Amino acid replacements in a minibinder against mycothiol acetyltransferase

The target was mycothiol acetyltransferase from an uncultured archaeon.

Target sequence: MNIRPAKIGDWEVLTDLFTGLIKHAKIISPALKTLDKKNISGIKKYAKKCINTKQNHFLLLAEIDGEVAGFINFQIRDRPKIYTVKKIGYVNDLFVAQKYRKKSVGKSLMNEATKLFKSKGIKHICLNVLSGNKSASGFYEKHGFTEFKRELIKTL

Starting binder sequence: NDDDDNDANYPSLAELKELAQIVVDAAPSAKGEADKFVKKAEKIKSGRVRFENFMIMLAKAGVGLTEFLVMLQ

Every binding outcome here is a prediction drawn from a computed structure, and nothing was measured.

The first mutant carried L58F and G64M. Compared with the starting binder, which served as the template, it ranked far lower for predicted binding. Binder L58, in helix 4, had rested against target Y46, while the loop residue G64 had grazed target Y46, N92 and D93. The mutant could not be placed reliably on the target. Glycine has no side chain, so methionine may have crowded the site, though the larger ring at 58 could also have been responsible.

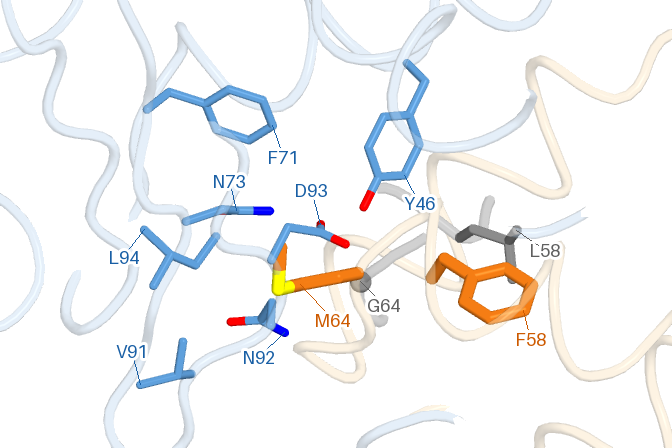
G64M and L58F laid onto the template's pose near target Y46, N92 and D93, with old side chains in gray, new ones in orange and target residues in blue. These views use one predicted model apiece and draw its polar contacts as dashes; the discussion ignores those that don't recur across predictions.

The template was next changed by N9T, G64F and E67Y. What followed for predicted binding was severe impairment. Binder N9, in helix 1, had only brushed target K38 and N39, but E67, in helix 5, had formed a salt bridge with target R77 and leaned on target Y90. No dependable bound structure emerged. Tyrosine cannot supply that negative charge, and phenylalanine again put bulk at 64, so either was a plausible cause.

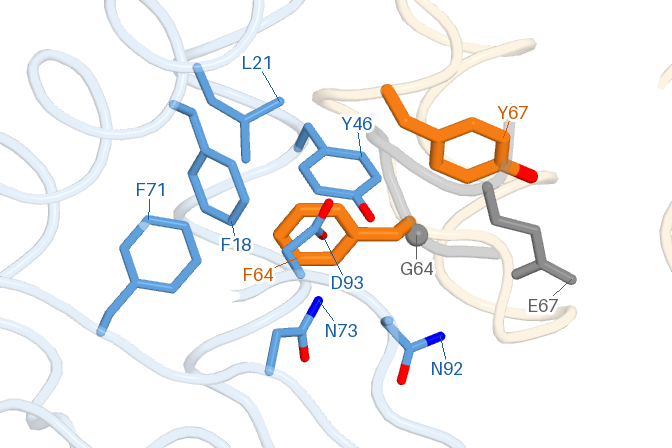
E67Y and G64F laid onto the template's pose, with target F18, Y46, N92 and D93.

Together, E52R and L58G were predicted to weaken the interaction greatly. Binder E52, in helix 4, had hydrogen-bonded to target S41 and lain against target K45. The mutant's position on the target was uncertain. Arginine would bring a positive charge toward that lysine, while glycine at 58 would give up the contact with target Y46 and might loosen the helix.

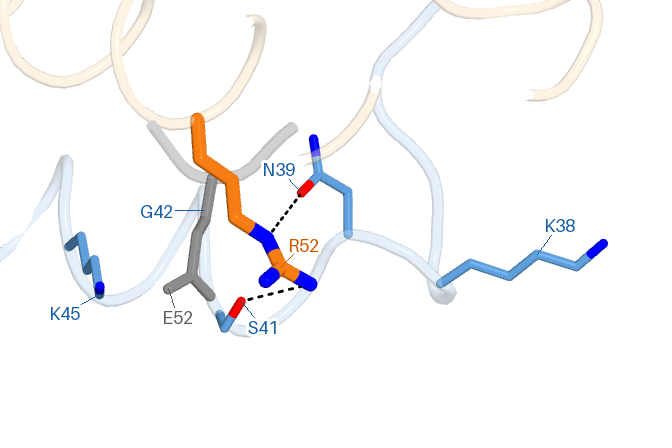
E52R with target S41, G42 and K45.

The mutant with L58Y and Q73E was a much weaker predicted binder than the template. Q73, the binder's C-terminal residue, had hydrogen-bonded to target S29 and touched target L130. The model found no convincing way to seat the mutant. Unlike glutamine, charged glutamate cannot donate a side-chain hydrogen bond, and tyrosine may have fitted less well than leucine beside target Y46.

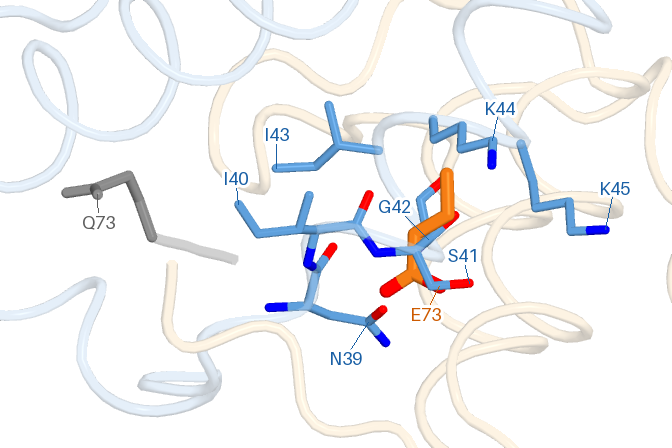
Q73E laid onto the template's pose, with target residues N39 through K45.

With G62L and T66A, modelled recognition of the target was far poorer than in the template. The backbone of binder G62, in the loop before helix 5, had hydrogen-bonded to target Q75, R77 and N92. Binder T66 had bonded to target D93 through both backbone and hydroxyl. The mutant had no reliable placement. Leucine could have obstructed the loop's close approach, and alanine removed the hydroxyl, but this pair could not distinguish the effects.

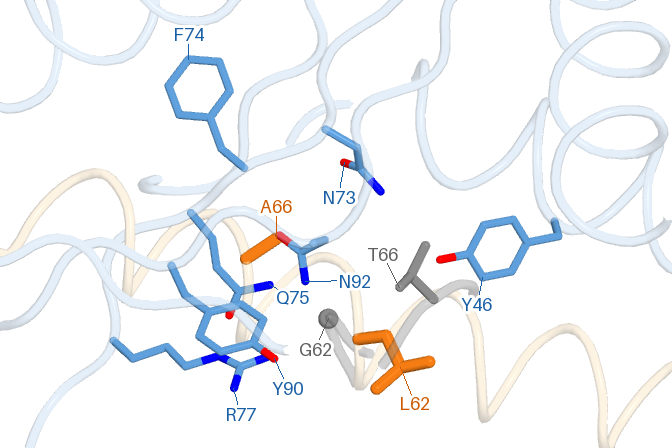
T66A and G62L laid onto the template's pose, with target Q75, R77, Y90 and N92.

Benchmarked against the template, a mutant combining L58F, F68L and Q73G ranked far lower for predicted binding. Binder F68, in helix 5, had sat against target L35. With no trustworthy complex to inspect, the explanation was tentative: leucine offered less nonpolar surface there, glycine removed the side chain that reached target S29 and L130, and position 58 again held a ring.

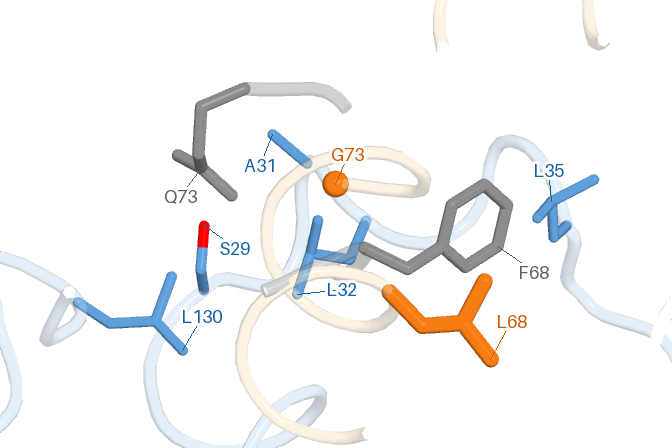
Q73G and F68L laid onto the template's pose, with target S29, L32, L35 and L130.

The binder was then changed by A26G and T66A. The predicted result was enhanced binding, and this mutant became the template. Position 26, in binder helix 2, had no persistent target contact before or after. A66 gave up the hydroxyl bond to target D93 but kept the backbone bond, and its methyl group nestled against target L21 and D93. Elsewhere, binder M55 reached target I43, the K60 backbone bonded to target K54, and E67 bonded to target N92.

Neither replacement could be credited alone. However, alanine was evidently tolerated at 66, which made G62L the likelier culprit in the earlier pair.

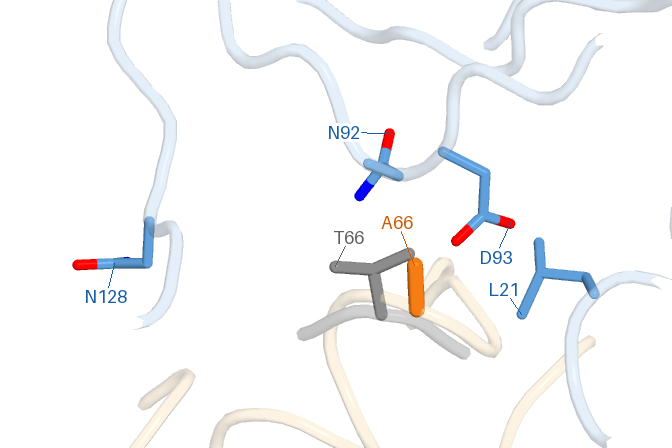
T66A with target L21, N92, D93 and N128.

The combination of A61D and G64Y was expected to weaken the interaction sharply. Binder A61, at the end of helix 4, had lightly touched target K54, and G64 had skimmed target Y46, N73, N92 and D93. The bound arrangement became uncertain. Aspartate might have suited a nearby lysine, but tyrosine was another large residue at 64, consistent with a shortage of room there.

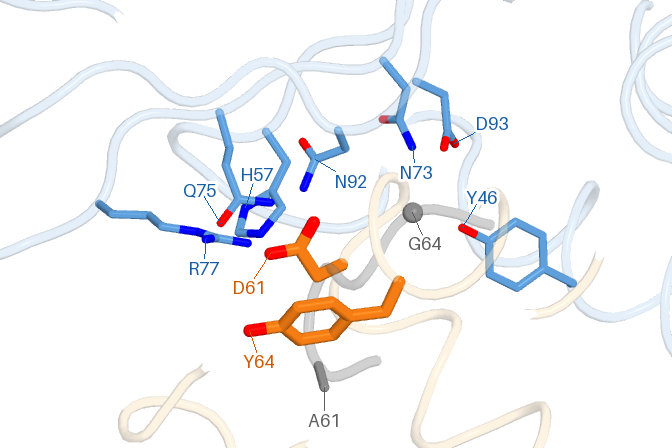
G64Y and A61D laid onto the template's pose, with target Y46, N73, N92 and D93.

The mutant carrying D3R and M55E was a far weaker binder than the template in the prediction. Binder D3, near the N-terminus, had made no lasting target contact, whereas M55, in helix 4, had covered target L35, G42, I43 and Y46. No credible complex was obtained. Burying a carboxylate against such a nonpolar patch costs it favorable contact with water, so M55E was the more likely cause.

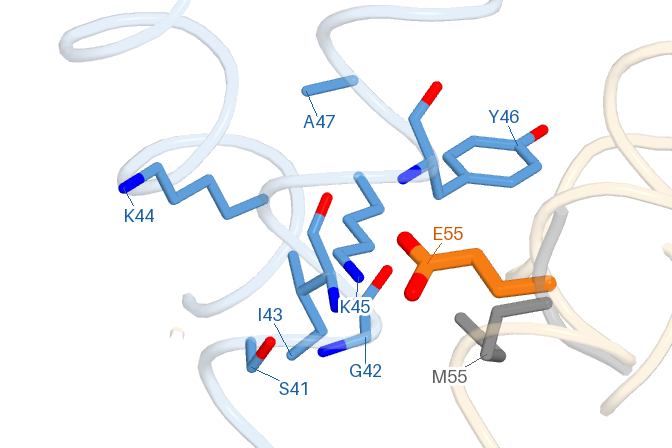
M55E laid onto the template's pose, with target G42, I43 and Y46.

With A27R, R48K and A66S, predicted recognition improved over the template, and all three replacements were carried forward. Binder A27, in a loop, had scarcely reached target R77. The longer arginine lay against that residue, despite their like charges, and hydrogen-bonded to target Q75. Binder K48, in helix 4, brushed target S41, where R48 had made no regular contact. S66 restored a hydroxyl bond to target D93 but lost the packing on target L21.

Binder E52 also settled against target S41 while losing a salt bridge to target K45, and the M55 contact with target I43 and the K60 bond to target K54 disappeared. The new hydrogen bonds may have outweighed these losses.

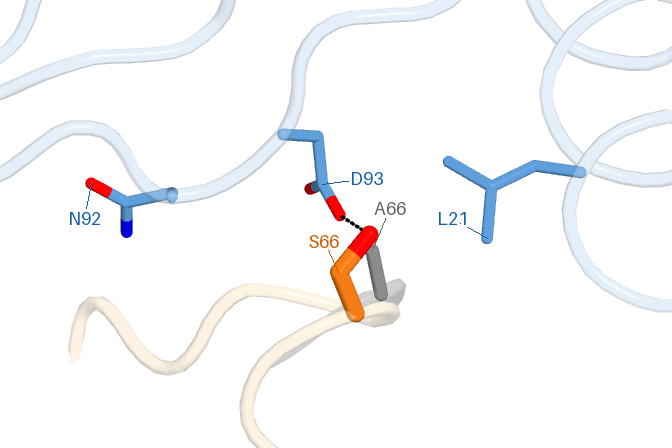
A66S with target L21, N92 and D93.

Against this template, the mutant with F51M and K60W ranked lower for predicted binding. Both positions lay in binder helix 4. F51 had contacted target L35 and N39, but methionine kept only L35. Tryptophan removed the like-charge pairing of binder K60 with target K49, stayed against that residue, and added packing and a backbone bond with target K54. Binder V70 also reached target V129. These gains did not suffice, perhaps because the broad ring at 51 mattered more.

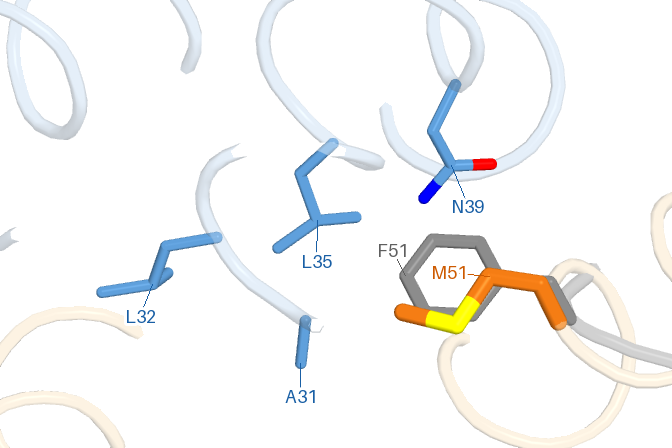
F51M with target L32, L35 and N39.

The template was altered by D3E and E52A, and the computed consequence was impaired binding. Binder position 3 stayed free of stable target contacts. Alanine at 52 lost the hydrogen bond to target S41 and only grazed target S41, G42 and K45. The drop probably came from this shortening, suggesting that the site rewarded a polar side chain with some reach.

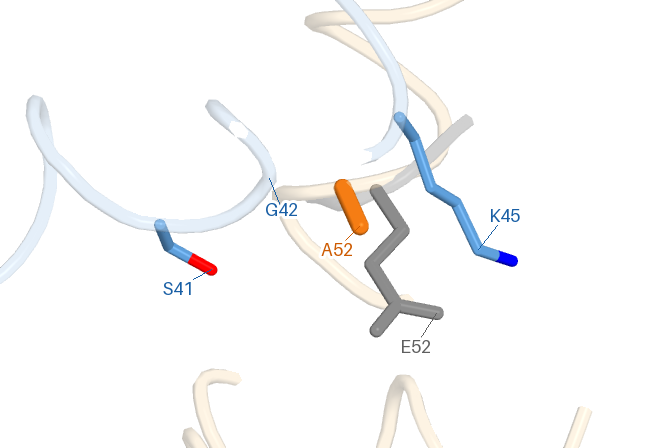
E52A with target S41, G42 and K45.

Introducing M55F and S66T strengthened the modelled interaction, and this mutant became the template. Binder F55 kept methionine's contacts with target G42 and Y46 and added N39 and I43, although both it and binder F51 lost touch with target L35. T66, the starting residue, made the same bonds to target D93 as serine. Farther away, the backbone of binder A8 bonded to target K37, and binder N9 packed on target K38 and bonded to it backbone to backbone. A rigid ring may have filled the nonpolar patch better, though its effect was not separated from threonine's.

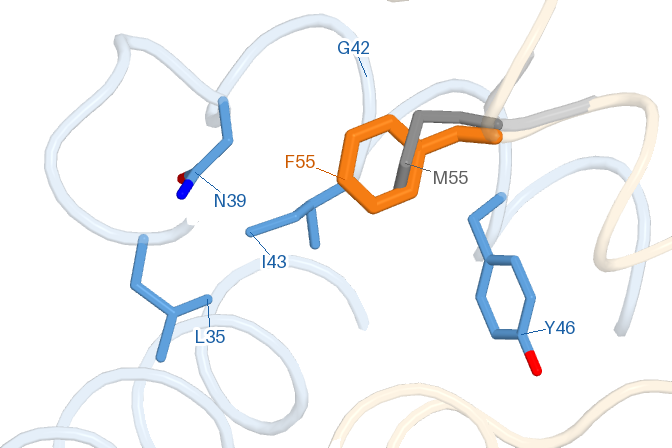
M55F with target L35, N39, G42, I43 and Y46.

The mutant with R27K and G47A was about equal to the template in predicted binding, and was not kept. Binder K27 still lay against the like-charged target R77 but lost arginine's hydrogen bond to target Q75. Position 47, in binder helix 4, had no consistent target contact either way. The bond to Q75 therefore seemed dispensable, unless the helix-favoring alanine compensated for its loss.

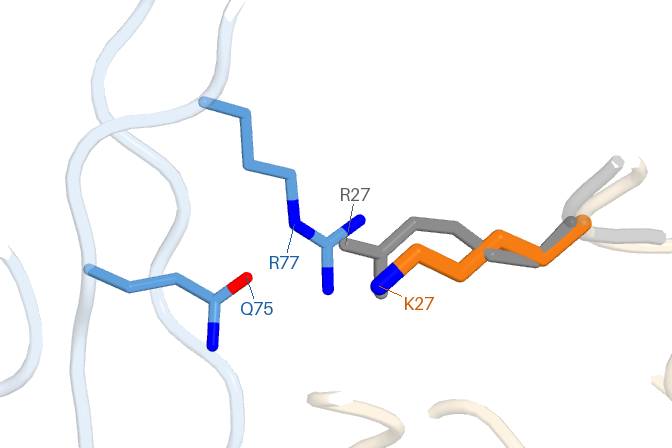
R27K with target Q75 and R77.

With P11Y and L72R, computed recognition was much poorer than in the template. Tyrosine at binder loop position 11 still rested on target K37, as proline had. In helix 5, arginine lost the faint contacts of binder L72 with target L32 and T34. Binder E52 regained its salt bridge to target K45, but binder A8 and N9 lost their backbone bonds to target K37 and K38, and binder Y10 left K38. Proline may have held that stretch in shape, though L72R could also have shifted the fit.

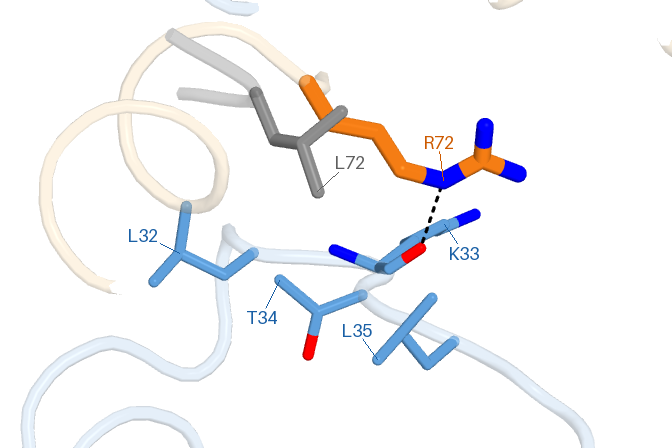
L72R with target L32, K33, T34 and L35.

Set beside the template, the mutant with F55L and G64R ranked far lower for predicted binding. It could not be positioned with any certainty. Leucine stayed nonpolar but offered less surface than binder F55 had spread over target N39, G42, I43 and Y46. Arginine at 64 might have paired with target D93, yet it fared like the other large residues there, again suggesting crowding.

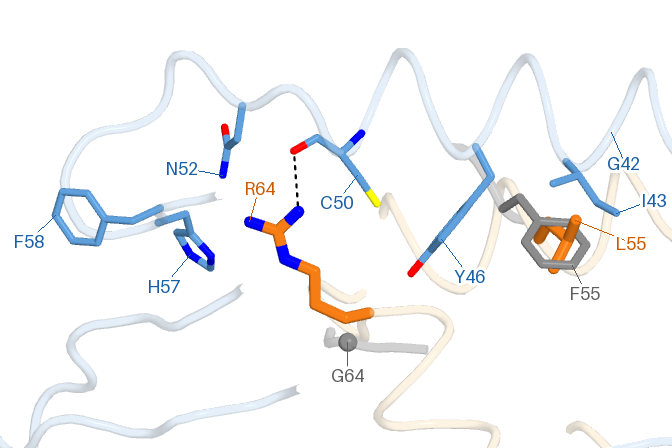
F55L and G64R with target G42, I43, Y46 and C50.

Binder helix 5 was changed by E67R, V70L and L72A. What followed was a large predicted loss of binding. R67 left target R77 and Y90, instead touching target N128 and forming a salt bridge with target E151. L70 kept valine's contact with target L130 but lost N128, and A72 brushed target K33 in place of L32 and T34.

Binder F55 and L69 picked up target L35 and L32, respectively, while binder residues 8 to 10 lost their hold on target K37 and K38. The charge reversal may have displaced the binder, and the new salt bridge did not rescue the combination.

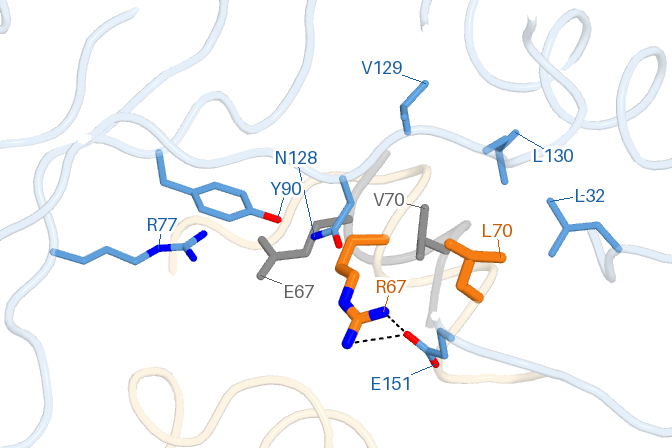
E67R and V70L with target R77, Y90, N128, L130 and E151.

Combining L58Y, G62L and L65N was predicted to weaken the interaction severely. Binder L65, in helix 5, had been tucked against target F18, I22 and Y46, with backbone bonds to Y46 and D93. No well-defined complex resulted. Polar asparagine was probably a poor match for that hydrophobic cluster, but both other replacements had already appeared in mutants with large losses.

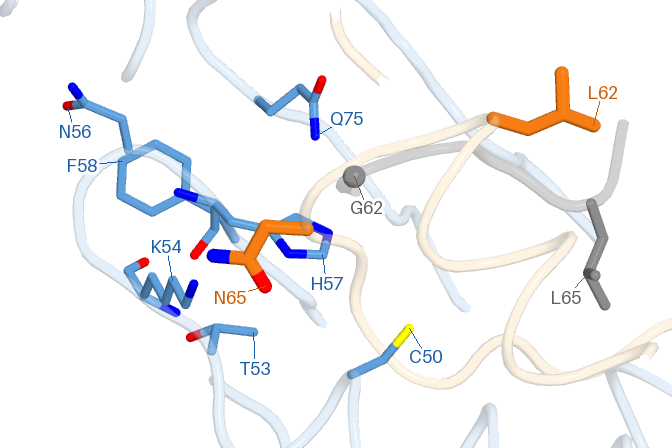
L65N and G62L laid onto the template's pose, with target C50, K54, H57 and Q75.

The best design overall was the template produced by M55F and S66T. It differed from the start by A26G, A27R, R48K and M55F, ranked far higher for predicted binding, and had a confidently modelled interface.

Final binder sequence: NDDDDNDANYPSLAELKELAQIVVDGRPSAKGEADKFVKKAEKIKSGKVRFENFFIMLAKAGVGLTEFLVMLQ

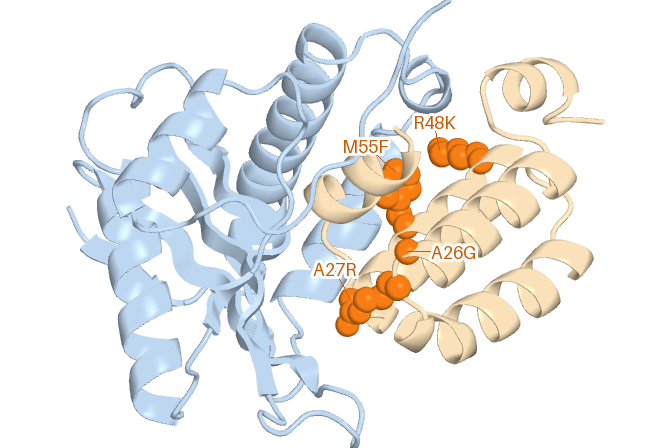
The final complex, with the target in pale blue, the binder in pale orange and side chains that differ from the start as orange spheres.

The predictions favored a binder that surrounded target Y46 with nonpolar side chains: phenylalanine at 55, leucine at 58 and leucine at 65, the last also reaching target F18 and I22. Phenylalanine at 51 extended this surface toward target N39. They also favored glycine at binder positions 62 and 64, in a loop whose backbone bonded to target Y46, Q75, R77 and N92.

Around that core, the preferred designs had glutamate at binder position 52 for target S41 and at 67 for target R77. A small residue suited 66, beside target D93, where threonine, serine and alanine all appeared in improved mutants. Arginine or lysine served at 27, and proline at 11 accompanied the contacts with target K37 and K38.

The changes to avoid were bulk at 62 or 64, a ring or glycine at 58, charge or polarity at 55 or 65, shortening at 52, and charge reversal at 52 or 67. Because every mutant combined replacements, these preferences were inferences, best supported where the same pattern recurred.